# Antibody variants against an oxoglutarate dehydrogenase inhibitor

The surface this antibody Fv covers is a patch of strands and neighbouring loops on the oxoglutarate dehydrogenase inhibitor of Corynebacterium glutamicum. All structures and binding outcomes here are a computational model's predictions, not laboratory observations.

Target sequence: SDNNGTPEPQVETTSVFRADLLKEMESSTGTAPASTGAENLPAGSALLVVKRGPNAGARFLLDQPTTTAGRHPESDIFLDDVTVSRRHAEFRINEGEFEVVDVGSLNGTYVNREPRNAQVMQTGDEIQIGKFRLVFLAGPAE

Starting antibody: VH: QVQLVQSGAEVKKPGASVKVSCKASGYTFLFPDMNWVRQAPGQGLEWMGEINFDDGSTYYDEKFQGRVTMTRDTSISTAYMELSRLRSDDTAVYYCARILSPSGPSFLYWGQGTTVTVSS VL: DIQMTQSPSFLSASVGDRVTITCRASQSVDYLLAWYQQKPEKAPKRLIYKASNLDSGVPSRFSGSGSGTEFTLTISSLQPEDFATYYCQQGLINPPTFGQGTKLEIK

Co-folded model of the target and the binder:
């Protein structure tokens, strides 16, 4: 029998503060279009891409100083699964670097399968929040 | 230096099962997943799934759900892939492969391959 | 799944030639693209990771470029030992997927 974990929940998020990119996001499900690549982003921004599960390929834009992630409906990145704390992690932009910071989660935040309280991310890093596996992709440098 | 050594070739009849082993040796600072990839004769490469060597959790490609079981024995550094209800189109070389984390999600280390032939 | 399409599927060239193989992804894979060389009855050998980074021990005549949906592998001066099949592979979205391969024969 198959014991490959539970099906991934649908993940929806919107970034309501970037009008031109938000039009494309709002037309597709509140996420960036599946064809959006990090190479086409505004300088100083980045993407998180769902690596696996039913929402694989969904993209979340990082273009604000702090982007929240969690199971709370008000989270900027809403990850609707019981393995995700209501307030789980934050993605922070500081002087051109992108950092993931665990903000007291029950199950921890993992970068490349290692638990981290905080980690500066590089393109290709795998970020795990609950059962969600995300890949970080940096956009153009400023 | 990392080595992945697989079990020998297998000849099976349709409906049978096959279990391929992959023993890791050498240095152990690898991404903990063991990946399985197969290649039918004259065809390309097809990822089957992965097992986290540390905690035993698995993730299978949808095509193989219900037929594949991946396990590991950490005491002898060995991973296993079992494929059941074999069909002739399961004839392939089966590889185990591992990621070196800093180089991203691609396979630096490969086993030598195990040829599985399914015929009556 | 992300479809990876290589061209050409078959290529014949002479020693010393410059050879270019292309790989197209059905959607952006950013830089998370690898190239492999596979010789008959051998496991694949990774040549390039993250689109353009050459693995240790791989001859400098091999190079990779591209991002997003279009990538190239270039062999600047073909050698007899380069006879092989070459595969691209994306690692951004599970399942990892491979191109169908390019068989390179040396005249």
């Amino acid at each position: 029998s198959d014991n490959n974990g539970t099906p991934e929940p649908q993940v929806e998020t919107t970034s309501v503060f970037r009008a031109d990119l938000l039009k494309e996001m709002e037309s597709s499900t509140g996420t960036a279009p599946a064809s959006t690549g990090a190479e086409n982003l505004p300088a100083g921004s980045a993407l998180l891409v769902v690596k696996r599960g039913p929402n694989a390929g969904a993209r979340f834009l990082l273009d604000q100083p702090t982007t929240t992630a969690g199971r709370h409906p008000e989270s900027d990145i809403f990850l609707d699964d019981v393995t995700v704390s209501r307030r789980h992690a934050e993605f922070r932009i500081n002087e051109g670097e992108f950092e993931v910071v665990d903000v007291g989660s029950l199950n921890g935040t993992y970068v490349n399968r290692e638990p981290r309280n905080a980690q500066v991310m590089q393109t290709g890093d795998e970020i795990q929040i609950g059962k969600f596996r995300l890949v970080f992709l940096a956009g153009p440098a400023e | 230096q990392v080595q992945l050594v697989q079990s020998g070739a297998e000849v099976k009849k349709p409906g049978a099962s096959v279990k391929v082993s992959c023993k890791a040796s050498g240095y152990t600072f690898l991404f903990p997943d063991m990946n399985w990839v197969r290649q039918a004769p004259g065809q390309g490469l097809e990822w089957m799934g992965e097992i986290n060597f540390d905690d035993g959790s698995t993730y299978y490609d949808e095509k193989f759900q219900g037929r594949v079981t991946m396990t590991r024995d950490t005491s002898i550094s060995t991973a296993y892939m079992e494929l059941s209800r074999l069909r002739s189109d399961d004839t392939a070389v089966y590889y185990c492969a591992r990621i070196l984390s800093p180089s991203g999600p691609s396979f630096l280390y490969w086993g030598q391959g195990t040829t599985v032939t399914v015929s009556s | 799944d992300i479809q990876m399409t290589q061209s050409p599927s078959f290529l014949s060239a002479s020693v010393g030639d410059r050879v270019t193989i292309t790989c197209r992804a059905s959607q952006s894979v950013d830089y998370l693209l690898a190239w492999y060389q596979q010789k008959p009855e051998k496991a694949p050998k990774r040549l390039i990771y993250k689109a353009s980074n050459l693995d240790s021990g791989v001859p400098s005549r091999f190079s990779g470029s591209g991002s997003g949906t279009e990538f190239t592998l270039t062999i600047s001066s073909l050698q007899p030992e380069d006879f092989a099949t070459y595969y691209c592979q994306q690692g951004l979205i599970n399942p990892p997927t491979f191109g169908q391969g390019t068989k390179l024969e040396i005249k």

Residues are numbered sequentially along each chain, without an antibody numbering scheme. Each variant is made from and compared with the parent sequence, the best design up to that point.

## Heavy-chain Tyr59Arg

Q: What happens when arginine replaces this CDR-H2 tyrosine?

A: Tyr59Arg is predicted to be very harmful. The tyrosine rests against target Arg52, whereas the variant cannot be placed reliably on the target. Repulsion between the arginines is a plausible cause.

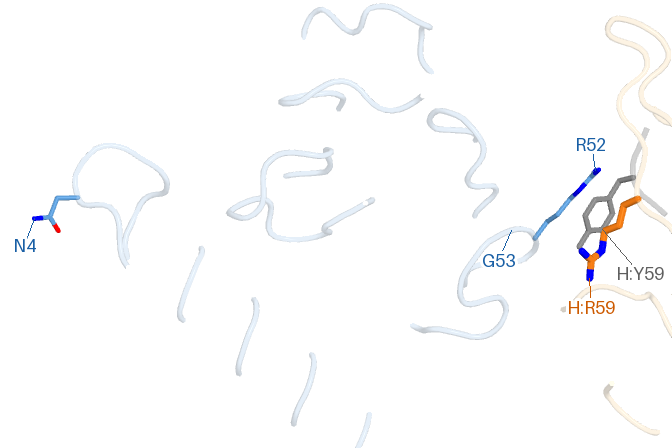
Heavy-chain Tyr59Arg, with the old side chain gray, the new one orange, and target Asn4, Arg52 and Gly53 blue. These views use one predicted model apiece and draw its polar contacts as dashes; the text counts only contacts that most of the models share.

## Heavy-chain Phe31Asp/heavy-chain Asn52Asp/light-chain Asn94Asp

Q: How does the antibody fare with aspartate at all three positions?

A: By the model, it is far more likely to bind, and this variant becomes the parent sequence. Heavy-chain Phe31 lies against target Asn112 and Arg113, and heavy-chain Asn52 only grazes Arg113. As aspartates, both form salt bridges with that arginine.

Light-chain Asp94 keeps the asparagine's backbone hydrogen bond with target Lys51 and its packing against Lys51 and Arg52, while adding salt bridges to both. Matching a positive surface with negative side chains probably explains the gain, though no single change can take the credit.

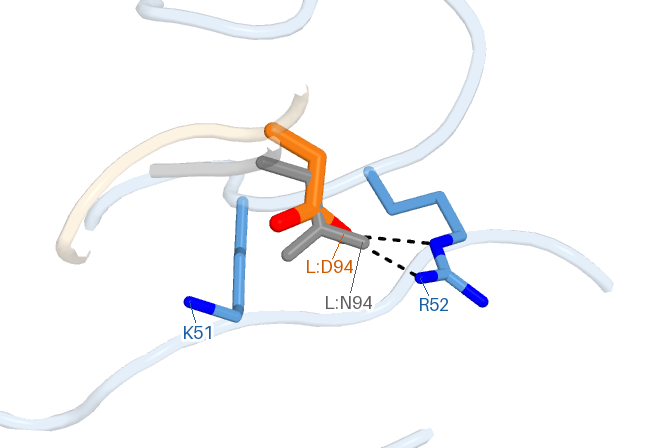
Light-chain Asn94Asp with target Lys51 and Arg52.

## Heavy-chain Pro32Gln

Q: What does glutamine do in place of this CDR-H1 proline?

A: Pro32Gln is predicted to be harmless but no improvement, so the parent sequence stays. Proline leans on target Arg113, while glutamine finds no lasting contact. Heavy-chain Asp31 loses its salt bridge to Arg113, but new packing may compensate, including heavy-chain Asp33 against that arginine and heavy-chain Ser101 against target Asn112.

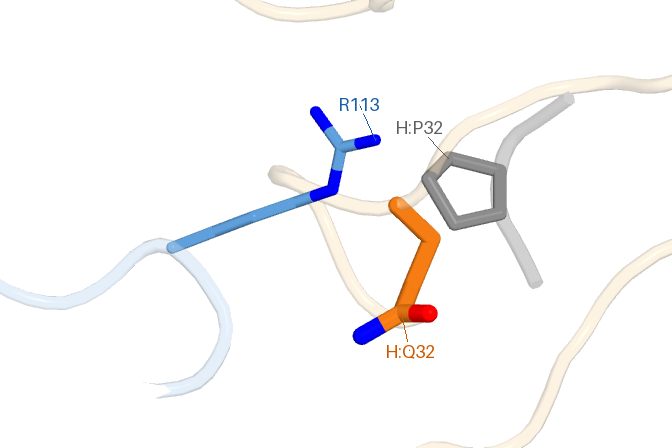
Heavy-chain Pro32Gln with target Arg113.

## Heavy-chain Asp33Glu

Q: What follows from lengthening this acidic side chain?

A: Asp33Glu is expected to hurt, with some doubt, and is not kept. Glutamate retains the salt bridge to target Arg113 and adds packing, but heavy-chain Asp31 loses its own bridge, and heavy-chain Asp54 comes near the similarly charged target Glu114. These costs may outweigh new hydrogen bonds elsewhere to target Asn112 and Thr123.

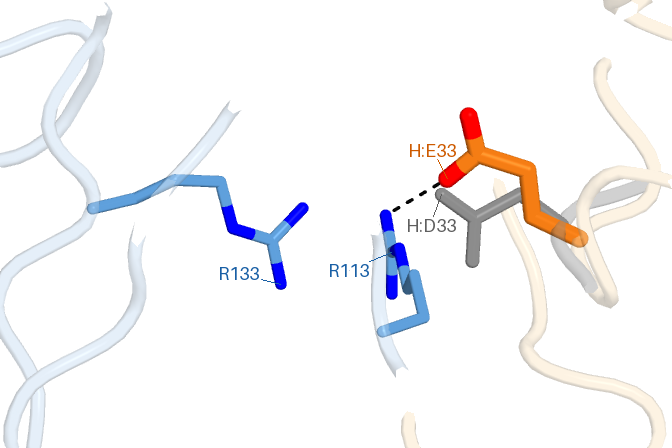
Heavy-chain Asp33Glu with target Arg113 and Arg133, the old binder overlaid on the new pose.

## Light-chain Ile93Val

Q: How does valine compare with isoleucine here in CDR-L3?

A: The model makes Ile93Val less likely to bind, so isoleucine stays. Isoleucine lightly brushes target Val49, Val50, Lys51, Ala56 and Gly57, while valine settles against Ala56. Despite some new contacts elsewhere, light-chain Ser28 loses its backbone hydrogen bond to target Arg59, and heavy-chain Asp31 approaches the negative target Glu126. The cost may therefore be indirect.

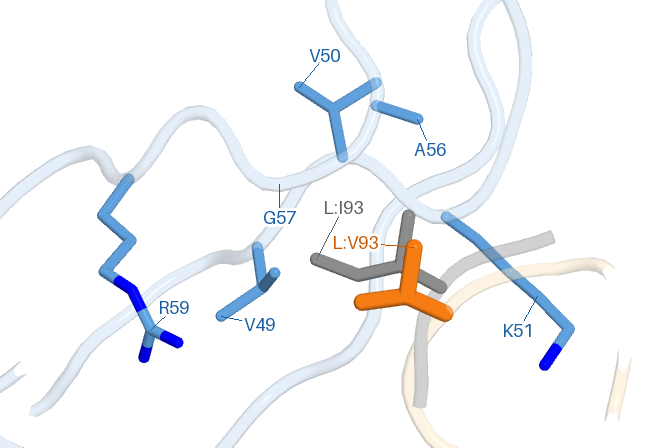
Light-chain Ile93Val with target Val49, Val50, Lys51, Ala56, Gly57 and Arg59.

## Heavy-chain Glu50Asp

Q: What follows from shortening this acidic side chain in CDR-H2?

A: Glu50Asp is predicted to be helpful and joins the parent sequence. Both residues form a salt bridge with target Arg52, so the contacts alone do not explain the gain. Aspartate is less flexible and may give up less freedom in forming the pair.

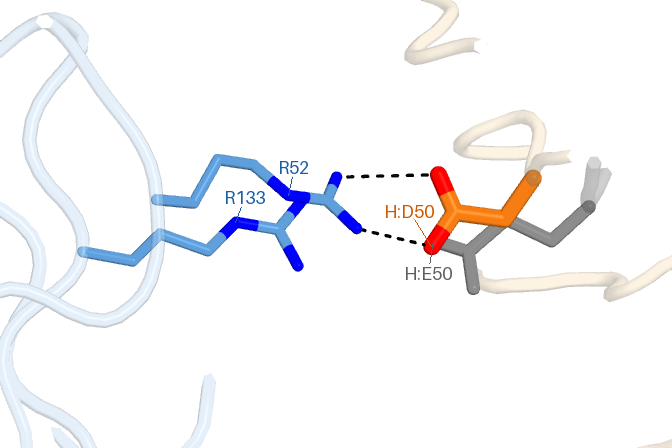
Heavy-chain Glu50Asp with target Arg52 and Arg133.

## Light-chain Leu92Arg

Q: What is the effect of arginine at this CDR-L3 position?

A: Leu92Arg is expected to hurt badly and is dropped. Leucine nestles against target Val49, Val135 and Leu137, and with arginine the model finds no dependable arrangement of the complex. This nonpolar patch probably offers little to offset the cost of burying a charge.

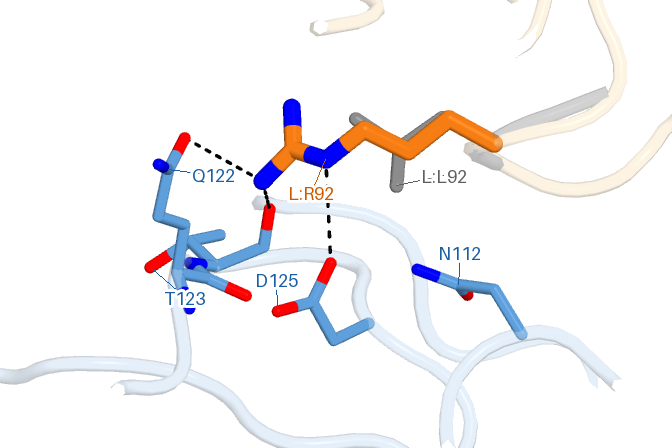
Light-chain Leu92Arg with target Asn112, Gln122, Thr123 and Asp125, the old binder overlaid on the new pose.

## Light-chain Tyr31Phe

Q: What happens when this CDR-L1 ring loses its hydroxyl?

A: Tyr31Phe is expected to help and is carried forward. Tyrosine has no persistent contact with the target, whereas phenylalanine lies against target Thr123. Without a hydroxyl that needs water or a hydrogen-bond partner, the ring may settle more easily onto the surface.

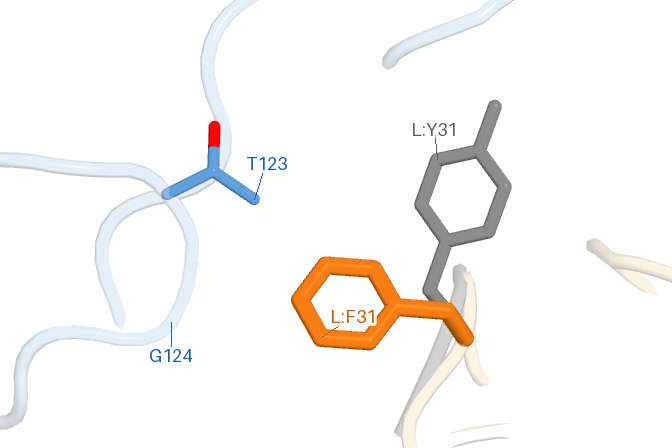
Light-chain Tyr31Phe with target Thr123 and Gly124.

## Heavy-chain Leu30Thr

Q: How does a smaller, polar residue fare here in CDR-H1?

A: Leu30Thr is predicted to be slightly harmful, so leucine stays. Leucine holds no stable contact, and threonine only skims target Asn112 and Arg113. The antibody shifts, gaining contacts near the target's N-terminus but losing the hydrogen bond from light-chain Gln27 to target Arg59, which may account for the small cost.

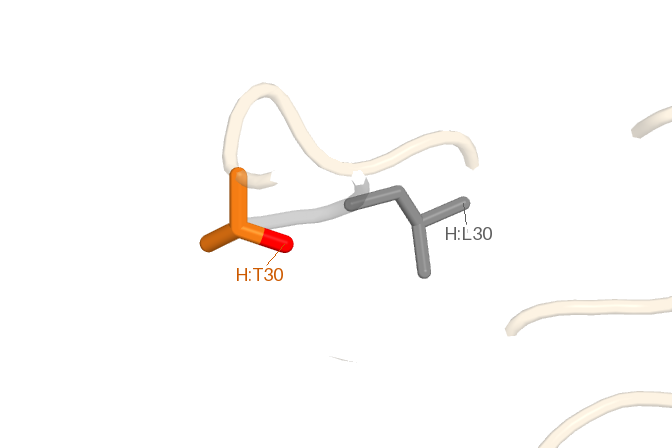
Heavy-chain Leu30Thr, the old binder overlaid on the new pose, with no target residue near enough to draw.

## Heavy-chain Asp50Glu/light-chain Leu92Arg/light-chain Ile93Ser

Q: What do these three changes do together?

A: They leave the antibody far less likely to bind, by the model, and none is kept. In the parent sequence, heavy-chain Asp50 pairs with target Arg52, light-chain Leu92 covers the nonpolar patch, and light-chain Ile93 meets target Val49 and Gly57. The variant has no trustworthy placement. Leu92Arg is a suspect, given its result alone, but the other changes may contribute.

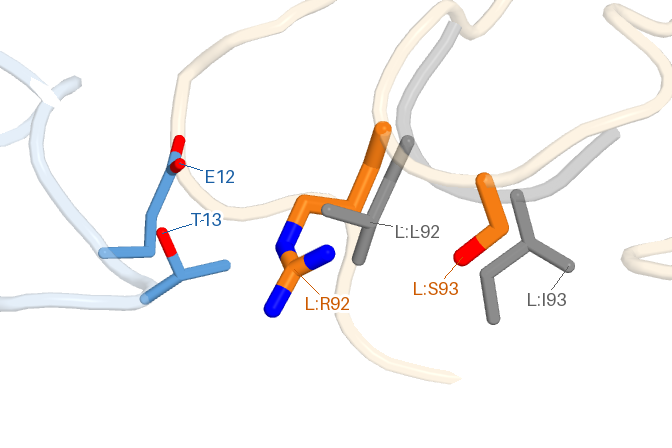
Light-chain Leu92Arg/Ile93Ser with target Glu12 and Thr13, the old binder overlaid on the new pose.

## Light-chain Gly91Ser

Q: What comes of adding a small side chain at this CDR-L3 glycine?

A: The prediction for Gly91Ser is neutral, and the parent sequence keeps glycine. Either residue hydrogen-bonds to target Lys51 through its backbone, which probably explains why the side chain makes so little difference.

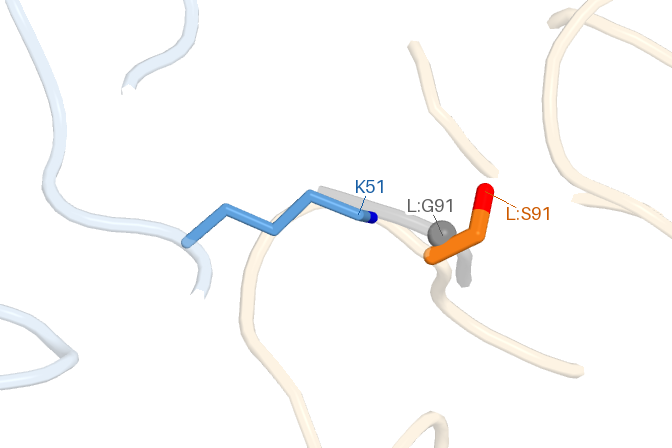
Light-chain Gly91Ser with target Lys51.

## Light-chain Ile93Ala

Q: What happens when this side chain is cut back to a methyl group?

A: Ile93Ala is predicted to be harmful and is set aside. Isoleucine sits against target Val49 and Gly57, while alanine makes only glancing contact with Val50, Lys51 and Gly57. Light-chain Gln27 also trades its hydrogen bond to target Arg59 for one to the backbone of target Glu26. Alanine seems too short to maintain the packing.

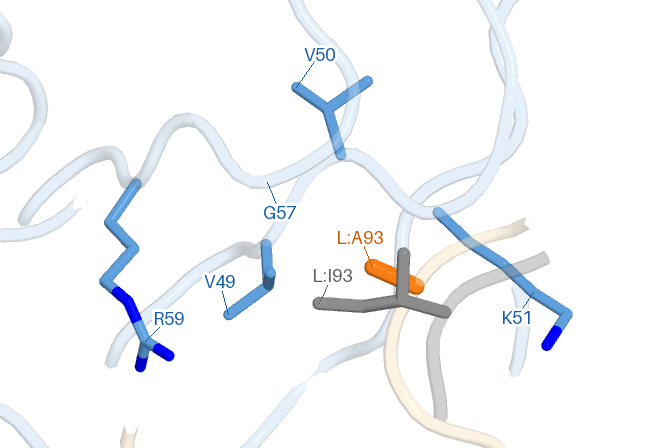
Light-chain Ile93Ala with target Val49, Val50, Lys51, Gly57 and Arg59.

## Light-chain Leu92Trp

Q: How does a large aromatic residue compare with leucine?

A: Leu92Trp is expected to hurt greatly, so leucine remains. Tryptophan reaches the same target residues, Val49, Val135 and Leu137, but the antibody moves. Light-chain Gln27 and Ser28 lose their hydrogen bonds to target Arg59, and light-chain Ile93 comes off target Val49. The bulky ring appears to hold the patch at its neighbours' expense.

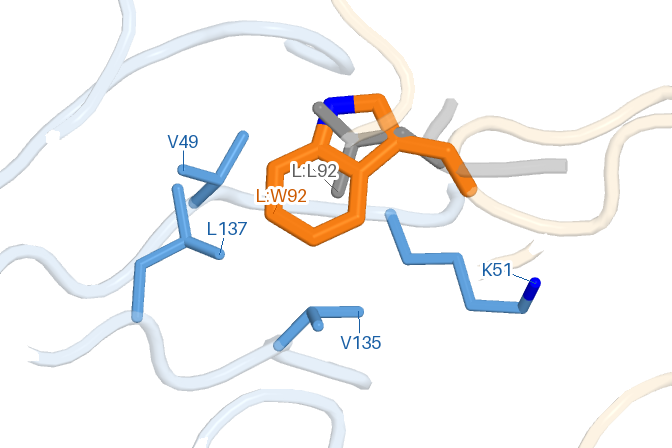
Light-chain Leu92Trp with target Val49, Lys51, Val135 and Leu137.

## Heavy-chain Asp50Glu/heavy-chain Ser103Thr/light-chain Gly91Ser

Q: What is the effect of enlarging these three residues a little?

A: The combination is predicted to be harmful and is not adopted. Heavy-chain Glu50 keeps the salt bridge to target Arg52 and adds one to Arg133. Heavy-chain position 103 has no lasting contact either way, and light-chain Ser91 preserves the backbone bond to target Lys51. Light-chain Phe31 loses its packing against target Thr123, a possible cause that cannot be assigned to any one change.

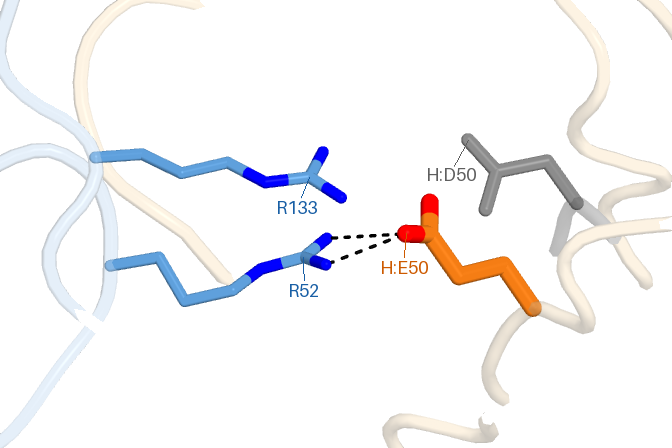
Heavy-chain Asp50Glu with target Arg52 and Arg133.

## Heavy-chain Gly104Asp

Q: What does aspartate do in place of this CDR-H3 glycine?

A: With Gly104Asp the antibody is more likely to bind, by the model, and the change enters the parent sequence. Neither residue contacts the target consistently. Nearby, heavy-chain Pro102 gains packing against target Asn112 and Glu126, although light-chain Asp94 loses its salt bridge to target Lys51. Replacing a flexible glycine may steady the loop in a useful shape.

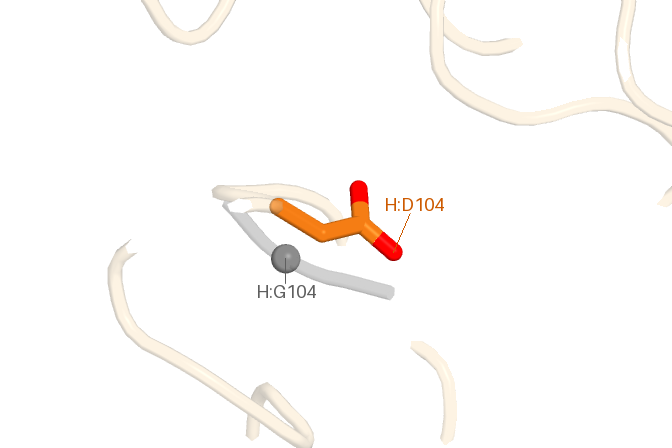
Heavy-chain Gly104Asp, with no target residue near enough to draw.

## Heavy-chain Asp50Glu/heavy-chain Ser103Thr/light-chain Ile93Val

Q: How do these three conservative changes fare together?

A: They are predicted to be harmless, without benefit, and the parent sequence stands. Heavy-chain Glu50 pairs with target Arg133 as well as Arg52. Heavy-chain Thr103, like serine, only brushes target Asn112, Gly124 and Asp125. Light-chain Val93 keeps target Gly57 but exchanges Val49 for Ala56.

Earlier predictions disfavor both the glutamate and the valine, so context seems to matter. New hydrogen bonds from the backbone of light-chain Asp1 to target Ser1 and Asn3 may compensate, but the contacts give no clear explanation.

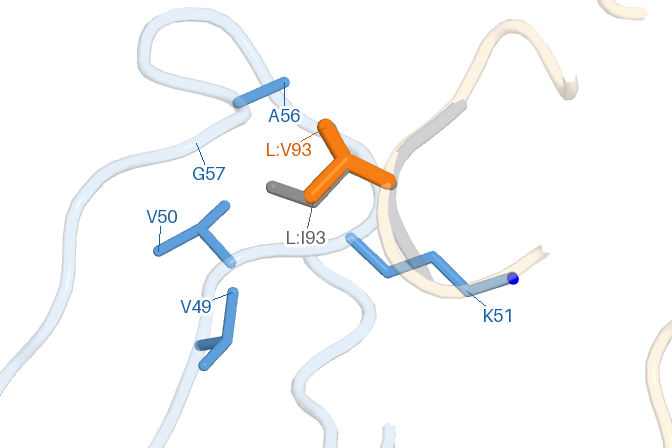
Light-chain Ile93Val with target Val49, Val50, Lys51, Ala56 and Gly57, the old binder overlaid on the new pose.

## Light-chain Leu92Trp

Q: What does tryptophan do now that the parent sequence carries heavy-chain Asp104?

A: Leu92Trp is again predicted to be very harmful and is left out. Leucine here contacts target Val49 and Val135. Tryptophan adds Leu137, but light-chain Ile93 loses target Val49, light-chain Ser28 shifts its hydrogen bonding from target Arg59 to Ser35, and light-chain Asp30 loses its bond to the backbone of target Ala38. Extra bulk again seems to disturb the surrounding contacts.

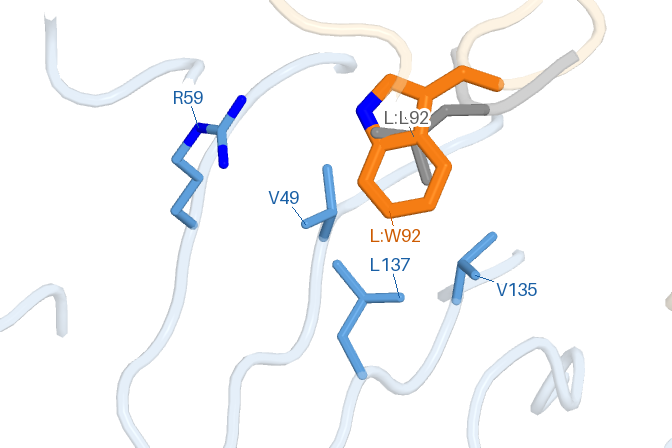
Light-chain Leu92Trp with target Val49, Arg59, Val135 and Leu137.

## The resulting design and the target's preferences

The best design overall carries heavy-chain Phe31Asp/Glu50Asp/Asn52Asp/Gly104Asp and light-chain Tyr31Phe/Asn94Asp. By the model, it is far more likely to bind than the starting antibody.

Final sequence: VH: QVQLVQSGAEVKKPGASVKVSCKASGYTFLDPDMNWVRQAPGQGLEWMGDIDFDDGSTYYDEKFQGRVTMTRDTSISTAYMELSRLRSDDTAVYYCARILSPSDPSFLYWGQGTTVTVSS VL: DIQMTQSPSFLSASVGDRVTITCRASQSVDFLLAWYQQKPEKAPKRLIYKASNLDSGVPSRFSGSGSGTEFTLTISSLQPEDFATYYCQQGLIDPPTFGQGTKLEIK

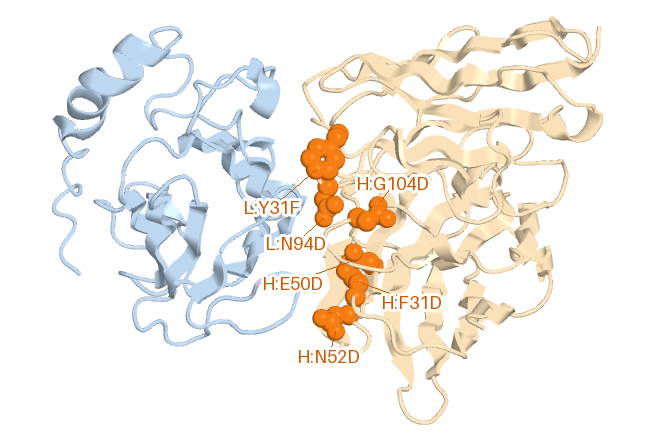
The whole final complex, with the target pale blue, the antibody pale orange, and side chains that differ from the start as orange spheres.

The predictions favor short acidic side chains facing the target's basic residues. Heavy-chain Asp31, Asp33 and Asp52 gather around target Arg113, with Asp33 also reaching target Arg133. Heavy-chain Asp50 and light-chain Asp94 pair with target Arg52, which heavy-chain Tyr59 flanks. Backbone hydrogen bonds link light-chain Gly91 and Asp94 to target Lys51, and light-chain Ser28 to target Arg59.

For packing, they favor nonpolar side chains of the appropriate size: light-chain Leu92 on target Val49 and Val135, light-chain Ile93 on target Val49 and Gly57, and light-chain Phe31 on target Thr123 and Leu137. Aspartate is preferred to glycine at heavy-chain 104, apparently for an indirect effect.

The predictions argue most strongly against arginine at heavy-chain 59 and arginine or tryptophan at light-chain 92. Shrinking light-chain Ile93 or lengthening heavy-chain Asp50 is usually unfavorable, and lengthening heavy-chain Asp33 probably is too. An added contact is no sure gain in the model when it displaces those around it.